Engineer: The target is the transcriptional regulatory protein YpdB from Bacillota, possibly just one domain of it: MQIKVKTIDDTEKEYIEIGCYKRDERVDEIIRFVKLHQGSIEGSKEERKYRISLSDIYYIEAVDERTFIYSGKDCYESGKRLYEYEELLAERSFARISKSVIVNLMKITSIKPALNGRFLCRLKNGENVIISRKYVPAIKERLHGE

The starting design is an 85-residue minibinder: GYERAIKLYFYYVDLFIYYGAYFLNKGELELAERAYELATKYEEYIVKIINDLGIDDPELRRILDKKIDTVDEMMAKLRPARYQQ

A model of the two together, with the target as the first chain:
């Protein structure tokens, strides 16, 4: 597989492009390595530990003093508190949208008004999460920059 | 007037929060969700009255915010329970 690297303007979004005749195990291994290099966190499910790529995470939620990581159709539990994730992911495309939810901004498809100044946030996997009134201005600012 | 309508709607909000919690404790996730959806509907009726009449009542707004937060928190409890299939 030939490797070509080009430098782009810092106003453009960086990317990786793989030219292949078919997507096979060799290509999937490259994709997996790139995803893990871009960052990951640890979660547990059924007493097993997993590394979860940030690019696969939709949102992180606190429920009854427990922290859950939602990655598509999978749900993992974490021993870290939500504020720890807010700090850990501060320089990533994640944002606190309520007292109980941190969302991956790259997974948002739309937002629309909801009850009493709240917004309903639609995610790429079809789930919805609520942006509390207190957080709406900051989230709108971050989404407007796109 | 509108005070009596809002009082009645708050009663239904509280009623369906109670039923939602009851059904959740029994593992009846679909019934719990339906109860919380009804609670939300009565909250919508209150918001509509406030907006349509231009009611400026900070205490009423504070009470409504707390109940909306309660329903949202109860709905959030359904998500982990559904993943334990």

How does it sit?

Analyst: All structures and changes in binding here are computed, not measured. The binder leans mainly on helix 3. At one end, its Asp65, Asp69 and Asp72 form salt bridges with target Arg118, while its Ile68 joins Glu44 and Val47 of helix 2 against target Leu115. Farther along, binder Lys77 and Arg79 pair with target Asp64 and Glu61. Binder Pro80 and Tyr83 rest on the strands carrying target Phe68 and Tyr70.

Engineer: Taking that as the reference, what does Glu43Ile/Arg79Val do?

Analyst: It ranks far lower, with no reliable bound arrangement. Glu43, in helix 2, only grazes target Leu115, whereas Arg79 has a salt bridge to target Glu61 that valine cannot make. That loss is a plausible cause, but the replacements are not separated.

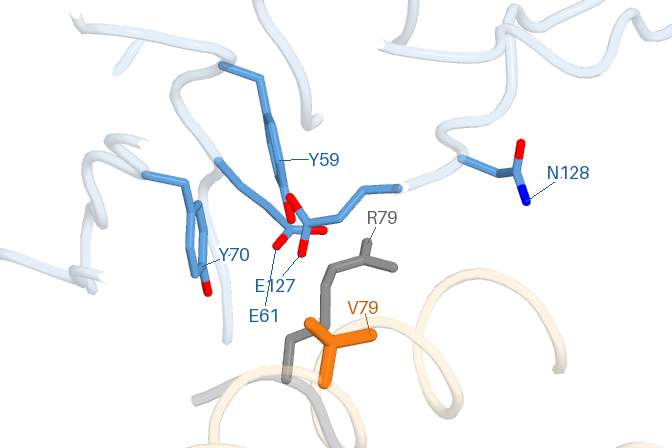
Arg79Val near target Tyr59, Glu61 and Tyr70, overlaid on the earlier pose, with the old side chain gray, the new one orange and target residues blue. Here and below, any dashes link polar atoms that lie close in one sampled model; only those that persist from model to model count as bonds in the text.

Engineer: And Asp72Tyr?

Analyst: Predicted affinity is higher, and this variant becomes the reference. In mid-helix 3, a salt bridge to target Arg118 gives way to a ring lying against that arginine and target Ile130. Binder Arg79 also gains contact with target Tyr70. With other acids still serving Arg118, covering nonpolar surface may be worth more here.

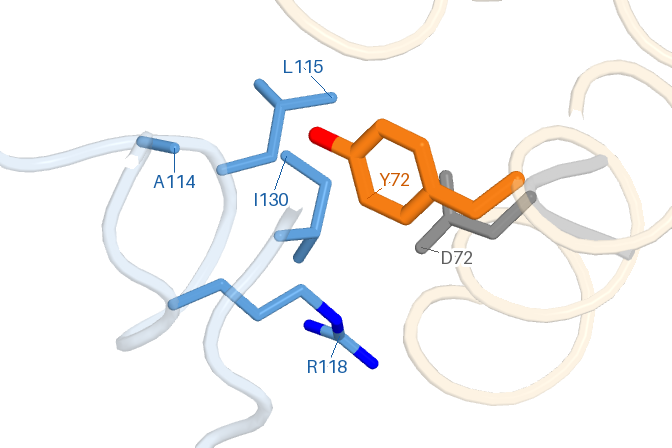
Asp72Tyr beside target Leu115, Arg118 and Ile130.

Engineer: How does Ala76Arg/Tyr83His fare?

Analyst: It underperforms in silico. Arg76, in helix 3, adds a salt bridge to target Glu61 and hydrogen bonds nearby. The smaller His83 keeps target Tyr70 and Cys75, but loses tyrosine's packing on target Lys73 and Asp74 and its hydrogen bond to target Glu127. Either replacement could be responsible.

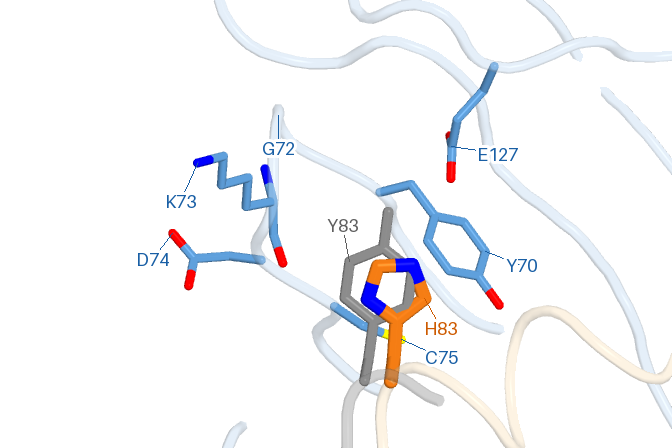
Tyr83His among target Tyr70, Lys73, Asp74, Cys75 and Glu127.

Engineer: What about Ile68Glu?

Analyst: It is predicted to diminish binding sharply, and no dependable pose emerges. Ile68 nestles against target Leu115, Asn116 and Arg118. An acid might seem to suit the arginine, but burying charge beside the leucine probably costs too much.

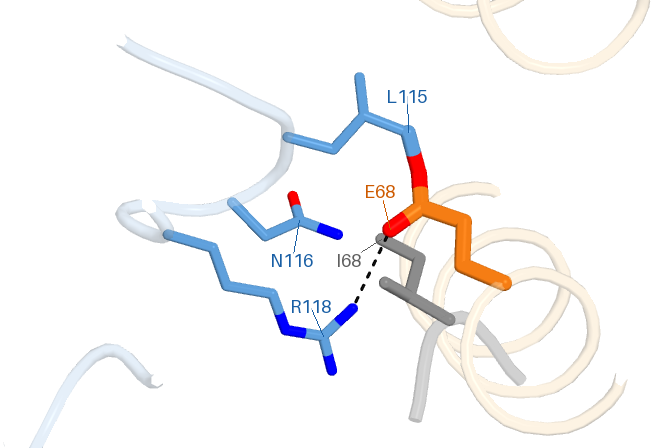
Ile68Glu facing target Leu115, Asn116 and Arg118.

Engineer: What happens with Asp65Thr/Tyr72Ala?

Analyst: Predicted affinity is about the same, so the reference stays. Thr65 keeps a hydrogen bond to target Asn116 but cannot form salt bridges with target Arg118 and Arg133, and Ala72 makes no lasting contact. The binder shifts, bringing its Leu64 onto target Leu115 as its Glu44 and Ile68 leave. The contacts don't explain why these losses cost so little.

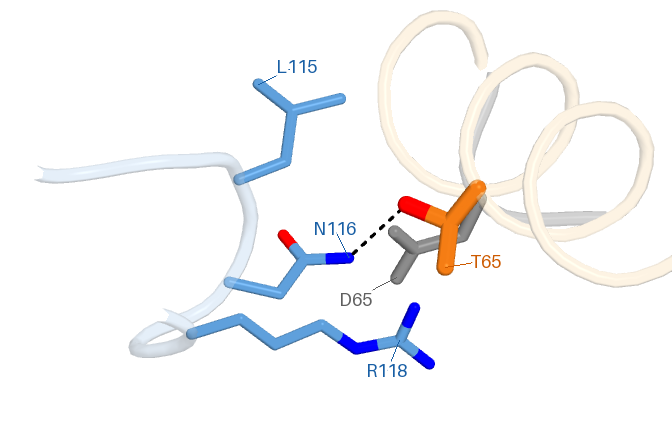
Asp65Thr near target Leu115, Asn116 and Arg118, with the old binder overlaid on the new pose.

Engineer: And Glu44Ser, in helix 2?

Analyst: It ranks about level with the reference and is not kept. Glu44 touches target Leu115, while serine has no stable partner, so that contact seems dispensable.

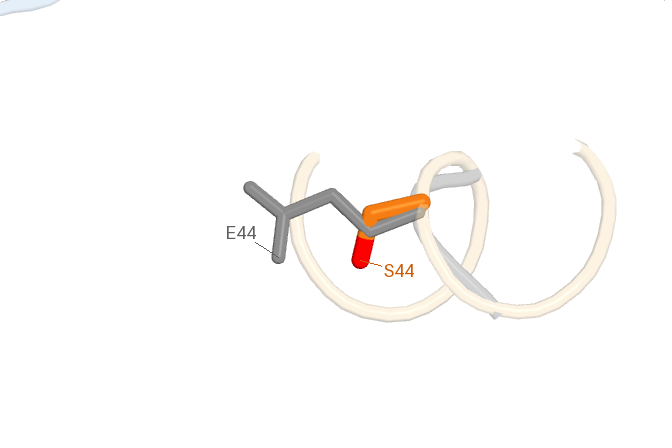
Glu44Ser, with the old binder overlaid on the new pose and no target residue near enough to draw.

Engineer: What does Asp65Glu/Glu73Tyr do?

Analyst: It is predicted to boost binding greatly and becomes the reference, retaining Tyr72. The longer Glu65 lies along target Asn116 and Arg118, keeping the salt bridge to Arg118 but not to Arg133. Glu73 hardly reaches target Lys99, whereas Tyr73 packs against target Val63 and Asp64 and hydrogen-bonds to the latter.

The binder also resettles. Its Ile68 and Tyr72 leave target Arg118, and its Glu44 leaves target Leu115. Helix 2 gains a new grip, with Val47 on target Ala114, Ile50 on target Leu115, and Asn51 hydrogen-bonded to the Ala114 backbone. This variant alone cannot divide the credit.

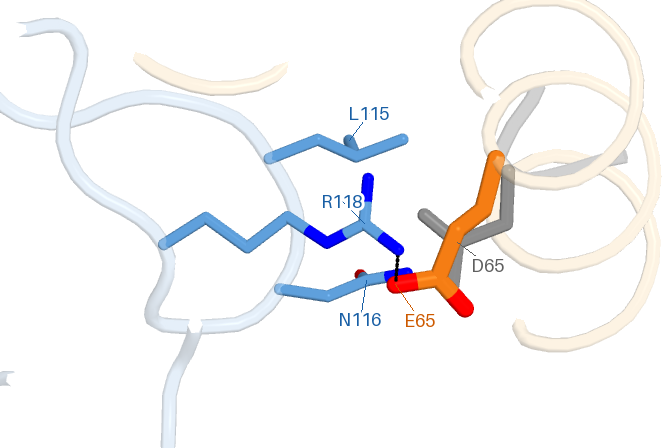
Asp65Glu beside target Leu115, Asn116 and Arg118, with the old binder overlaid on the new pose.

Engineer: How about Pro80His?

Analyst: Predicted affinity is much lower. Near the end of helix 3, histidine keeps proline's contact with target Phe68 and adds a hydrogen bond to target Tyr70. But the pose moves, and the new helix 2 contacts vanish. The larger ring may lever the binder out of place.

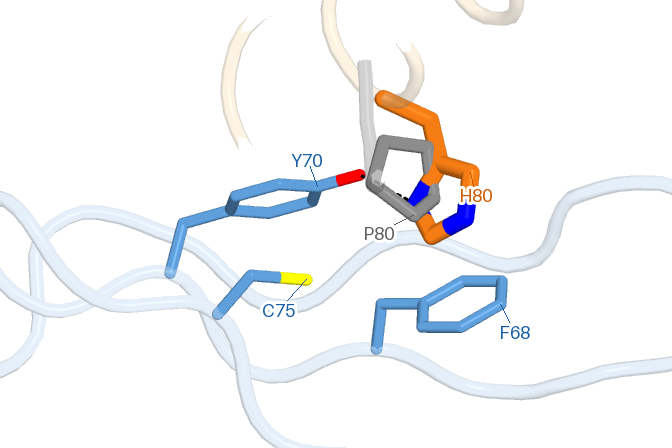
Pro80His next to target Phe68, Tyr70 and Cys75.

Engineer: What about Ala76Arg by itself?

Analyst: It ranks lower. Alanine sits against target Val63, while arginine reaches target Tyr59 and forms salt bridges with target Glu61 and Glu127. Meanwhile, binder Tyr73 loses target Val63, and binder Arg79 loses its hydrogen bond to target Tyr59. The long side chain appears to win contacts at its neighbours' expense.

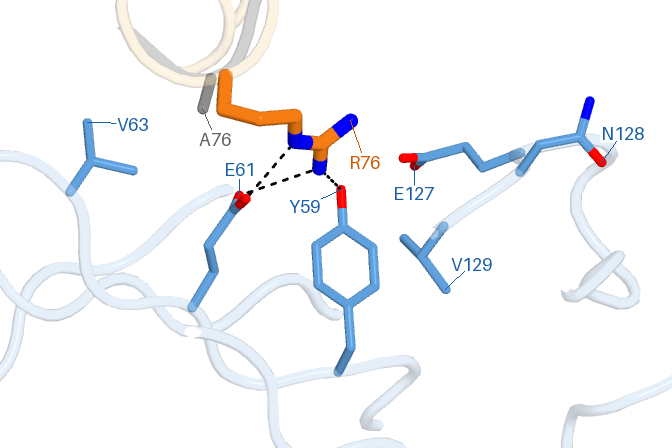
Ala76Arg among target Tyr59, Glu61, Val63 and Glu127.

Engineer: And Glu44Tyr/Pro80Arg?

Analyst: The pair underperforms badly in silico. Tyr44 picks up target Leu115, and Arg80 still touches target Phe68 but brings positive charge near target Arg66. Binder Arg61 loses its hydrogen bonds to target Asn116, and binder Ala76 leaves target Val63. Repulsion and bulk at position 80 are plausible causes, though Tyr44 may contribute.

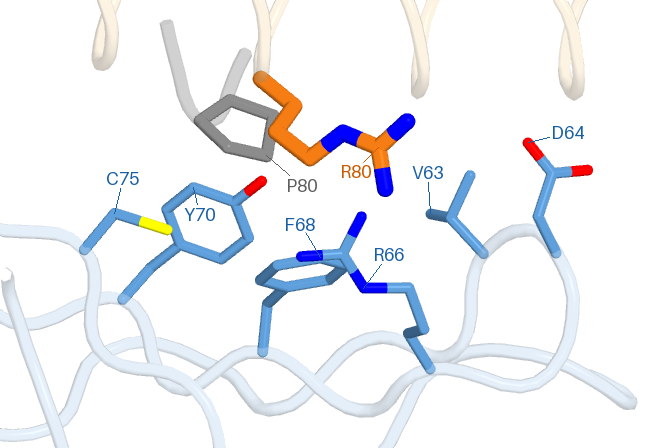
Pro80Arg near target Val63, Arg66 and Phe68.

Engineer: What does Glu65Asp do?

Analyst: It ranks far lower. Aspartate regains a hydrogen bond to target Asn116 and a salt bridge to target Arg133, yet the helix 2 grip from Val47, Ile50 and Asn51 is lost. Since Tyr73 remains, this isolates the value of Glu65 in this setting. Its extra methylene probably lets it reach target Arg118 while helix 2 stays seated.

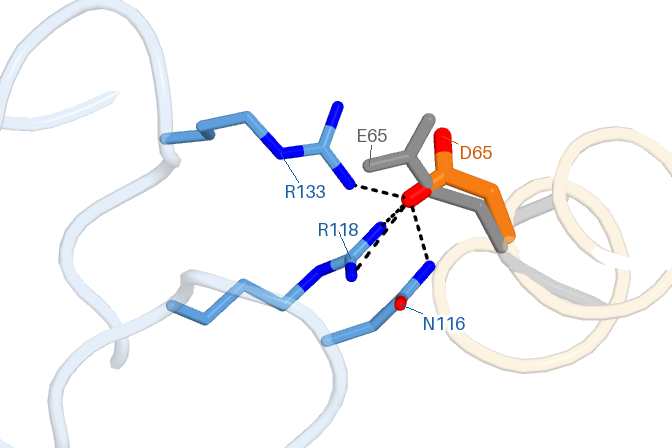
Glu65Asp beside target Asn116, Arg118 and Arg133, with the old binder overlaid on the new pose.

Engineer: How does Arg82Ser compare?

Analyst: Predicted affinity is far lower, with no trustworthy placement of the binder. Arg82, late in helix 3, has no persistent target partner, so the contacts don't explain this. It might support the helix or supply useful charge near the target's acids.

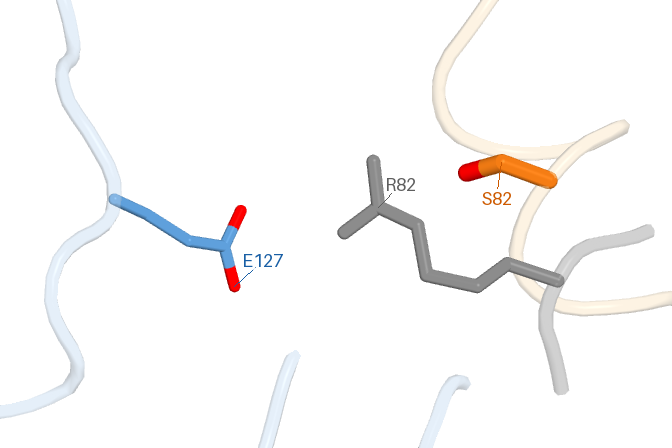
Arg82Ser with target Glu127.

Engineer: And Tyr83Phe?

Analyst: It is predicted to diminish binding greatly. Phenylalanine touches the same target residues, Tyr70, Lys73, Asp74 and Cys75, but the pose shifts and the helix 2 grip slips. The hydroxyl seems to matter, although it shows no steady hydrogen bond in this reference, so the mechanism is uncertain.

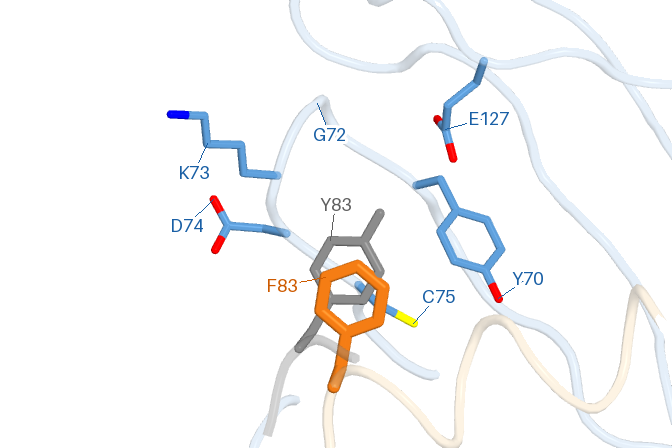
Tyr83Phe among target Tyr70, Lys73, Asp74 and Cys75.

Engineer: What about Asp69Pro?

Analyst: This variant ranks much lower. The salt bridge to target Arg118 is reduced to a glancing touch, and the helix 2 grip goes too. Proline also lacks the backbone NH needed in mid-helix, so both lost charge and distortion could contribute.

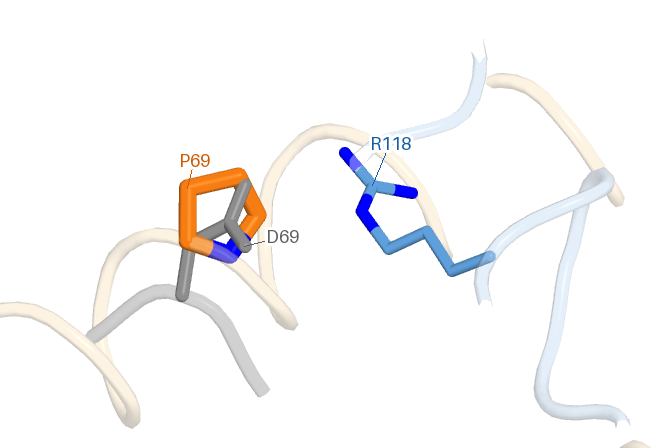
Asp69Pro opposite target Arg118.

Engineer: What happens with Ala76Glu?

Analyst: It underperforms by a wide margin in silico, leaving no credible pose. Glutamate would put bulk against target Val63 and negative charge near target Glu61. Since arginine also ranks lower here, small size seems to matter, with repulsion perhaps adding to the penalty.

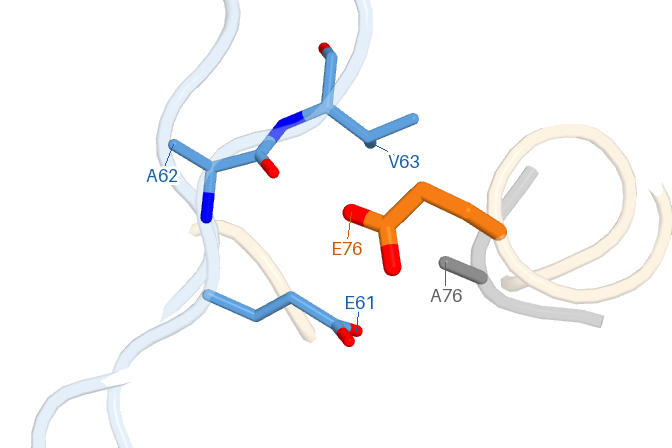
Ala76Glu near target Glu61, Ala62 and Val63, overlaid on the earlier pose.

Engineer: And Glu44Lys/Pro80Tyr?

Analyst: Predicted affinity falls steeply, and the binder finds no convincing placement. In the reference, Glu44 only brushes target Leu120 and Asn128, while Pro80 rests on target Phe68. Crowding by tyrosine would fit the other variants at position 80, but the charge reversal at 44 cannot be excluded.

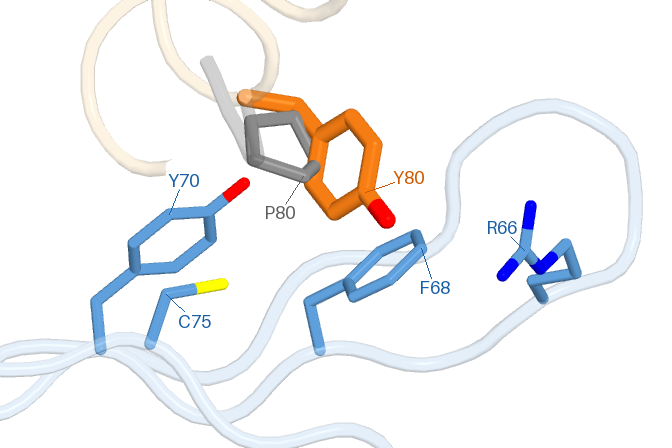
Pro80Tyr beside target Arg66, Phe68 and Tyr70.

Engineer: Which design comes out best overall?

Analyst: The one carrying Asp65Glu/Asp72Tyr/Glu73Tyr, which ranks far higher than the start and has a confidently predicted interface. Its sequence is: GYERAIKLYFYYVDLFIYYGAYFLNKGELELAERAYELATKYEEYIVKIINDLGIDDPELRRILEKKIDTVYYMMAKLRPARYQQ

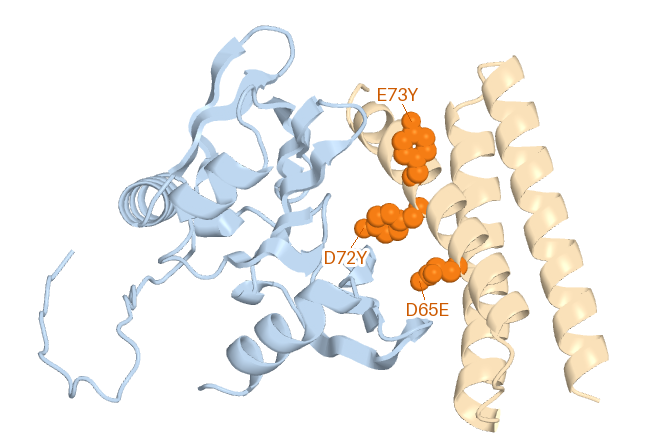
The whole final complex, with the target pale blue, the binder pale orange and the side chains that differ from the start as orange spheres.

Engineer: So what does this target want from a binder?

Analyst: The predictions favor a long helix spanning two patches, backed by a second helix. At the first patch, they favor acids facing target Arg118: glutamate rather than aspartate at binder position 65, with Asp69 alongside. Target Leu115 suits nonpolar company from binder Val47, Ile50, Leu64 and Ile68, while binder Asn51 and Arg61 hydrogen-bond to target Ala114 and Asn116. Binder Tyr72 covers target Ile130, though its ring may not be essential.

At the second patch, the favored design has Tyr73 and a small Ala76 on target Val63, Lys77 and Arg79 opposite target Asp64 and Glu61, compact Pro80 on target Phe68, and Tyr83, hydroxyl included, by target Tyr70. Arg82 appears worth keeping too.

The predictions disfavor charge at 68, proline at 69, and large side chains at 76 or 80. They also disfavor extra hydrogen bonds or salt bridges that come at the cost of helix 2's hold on target Ala114 and Leu115.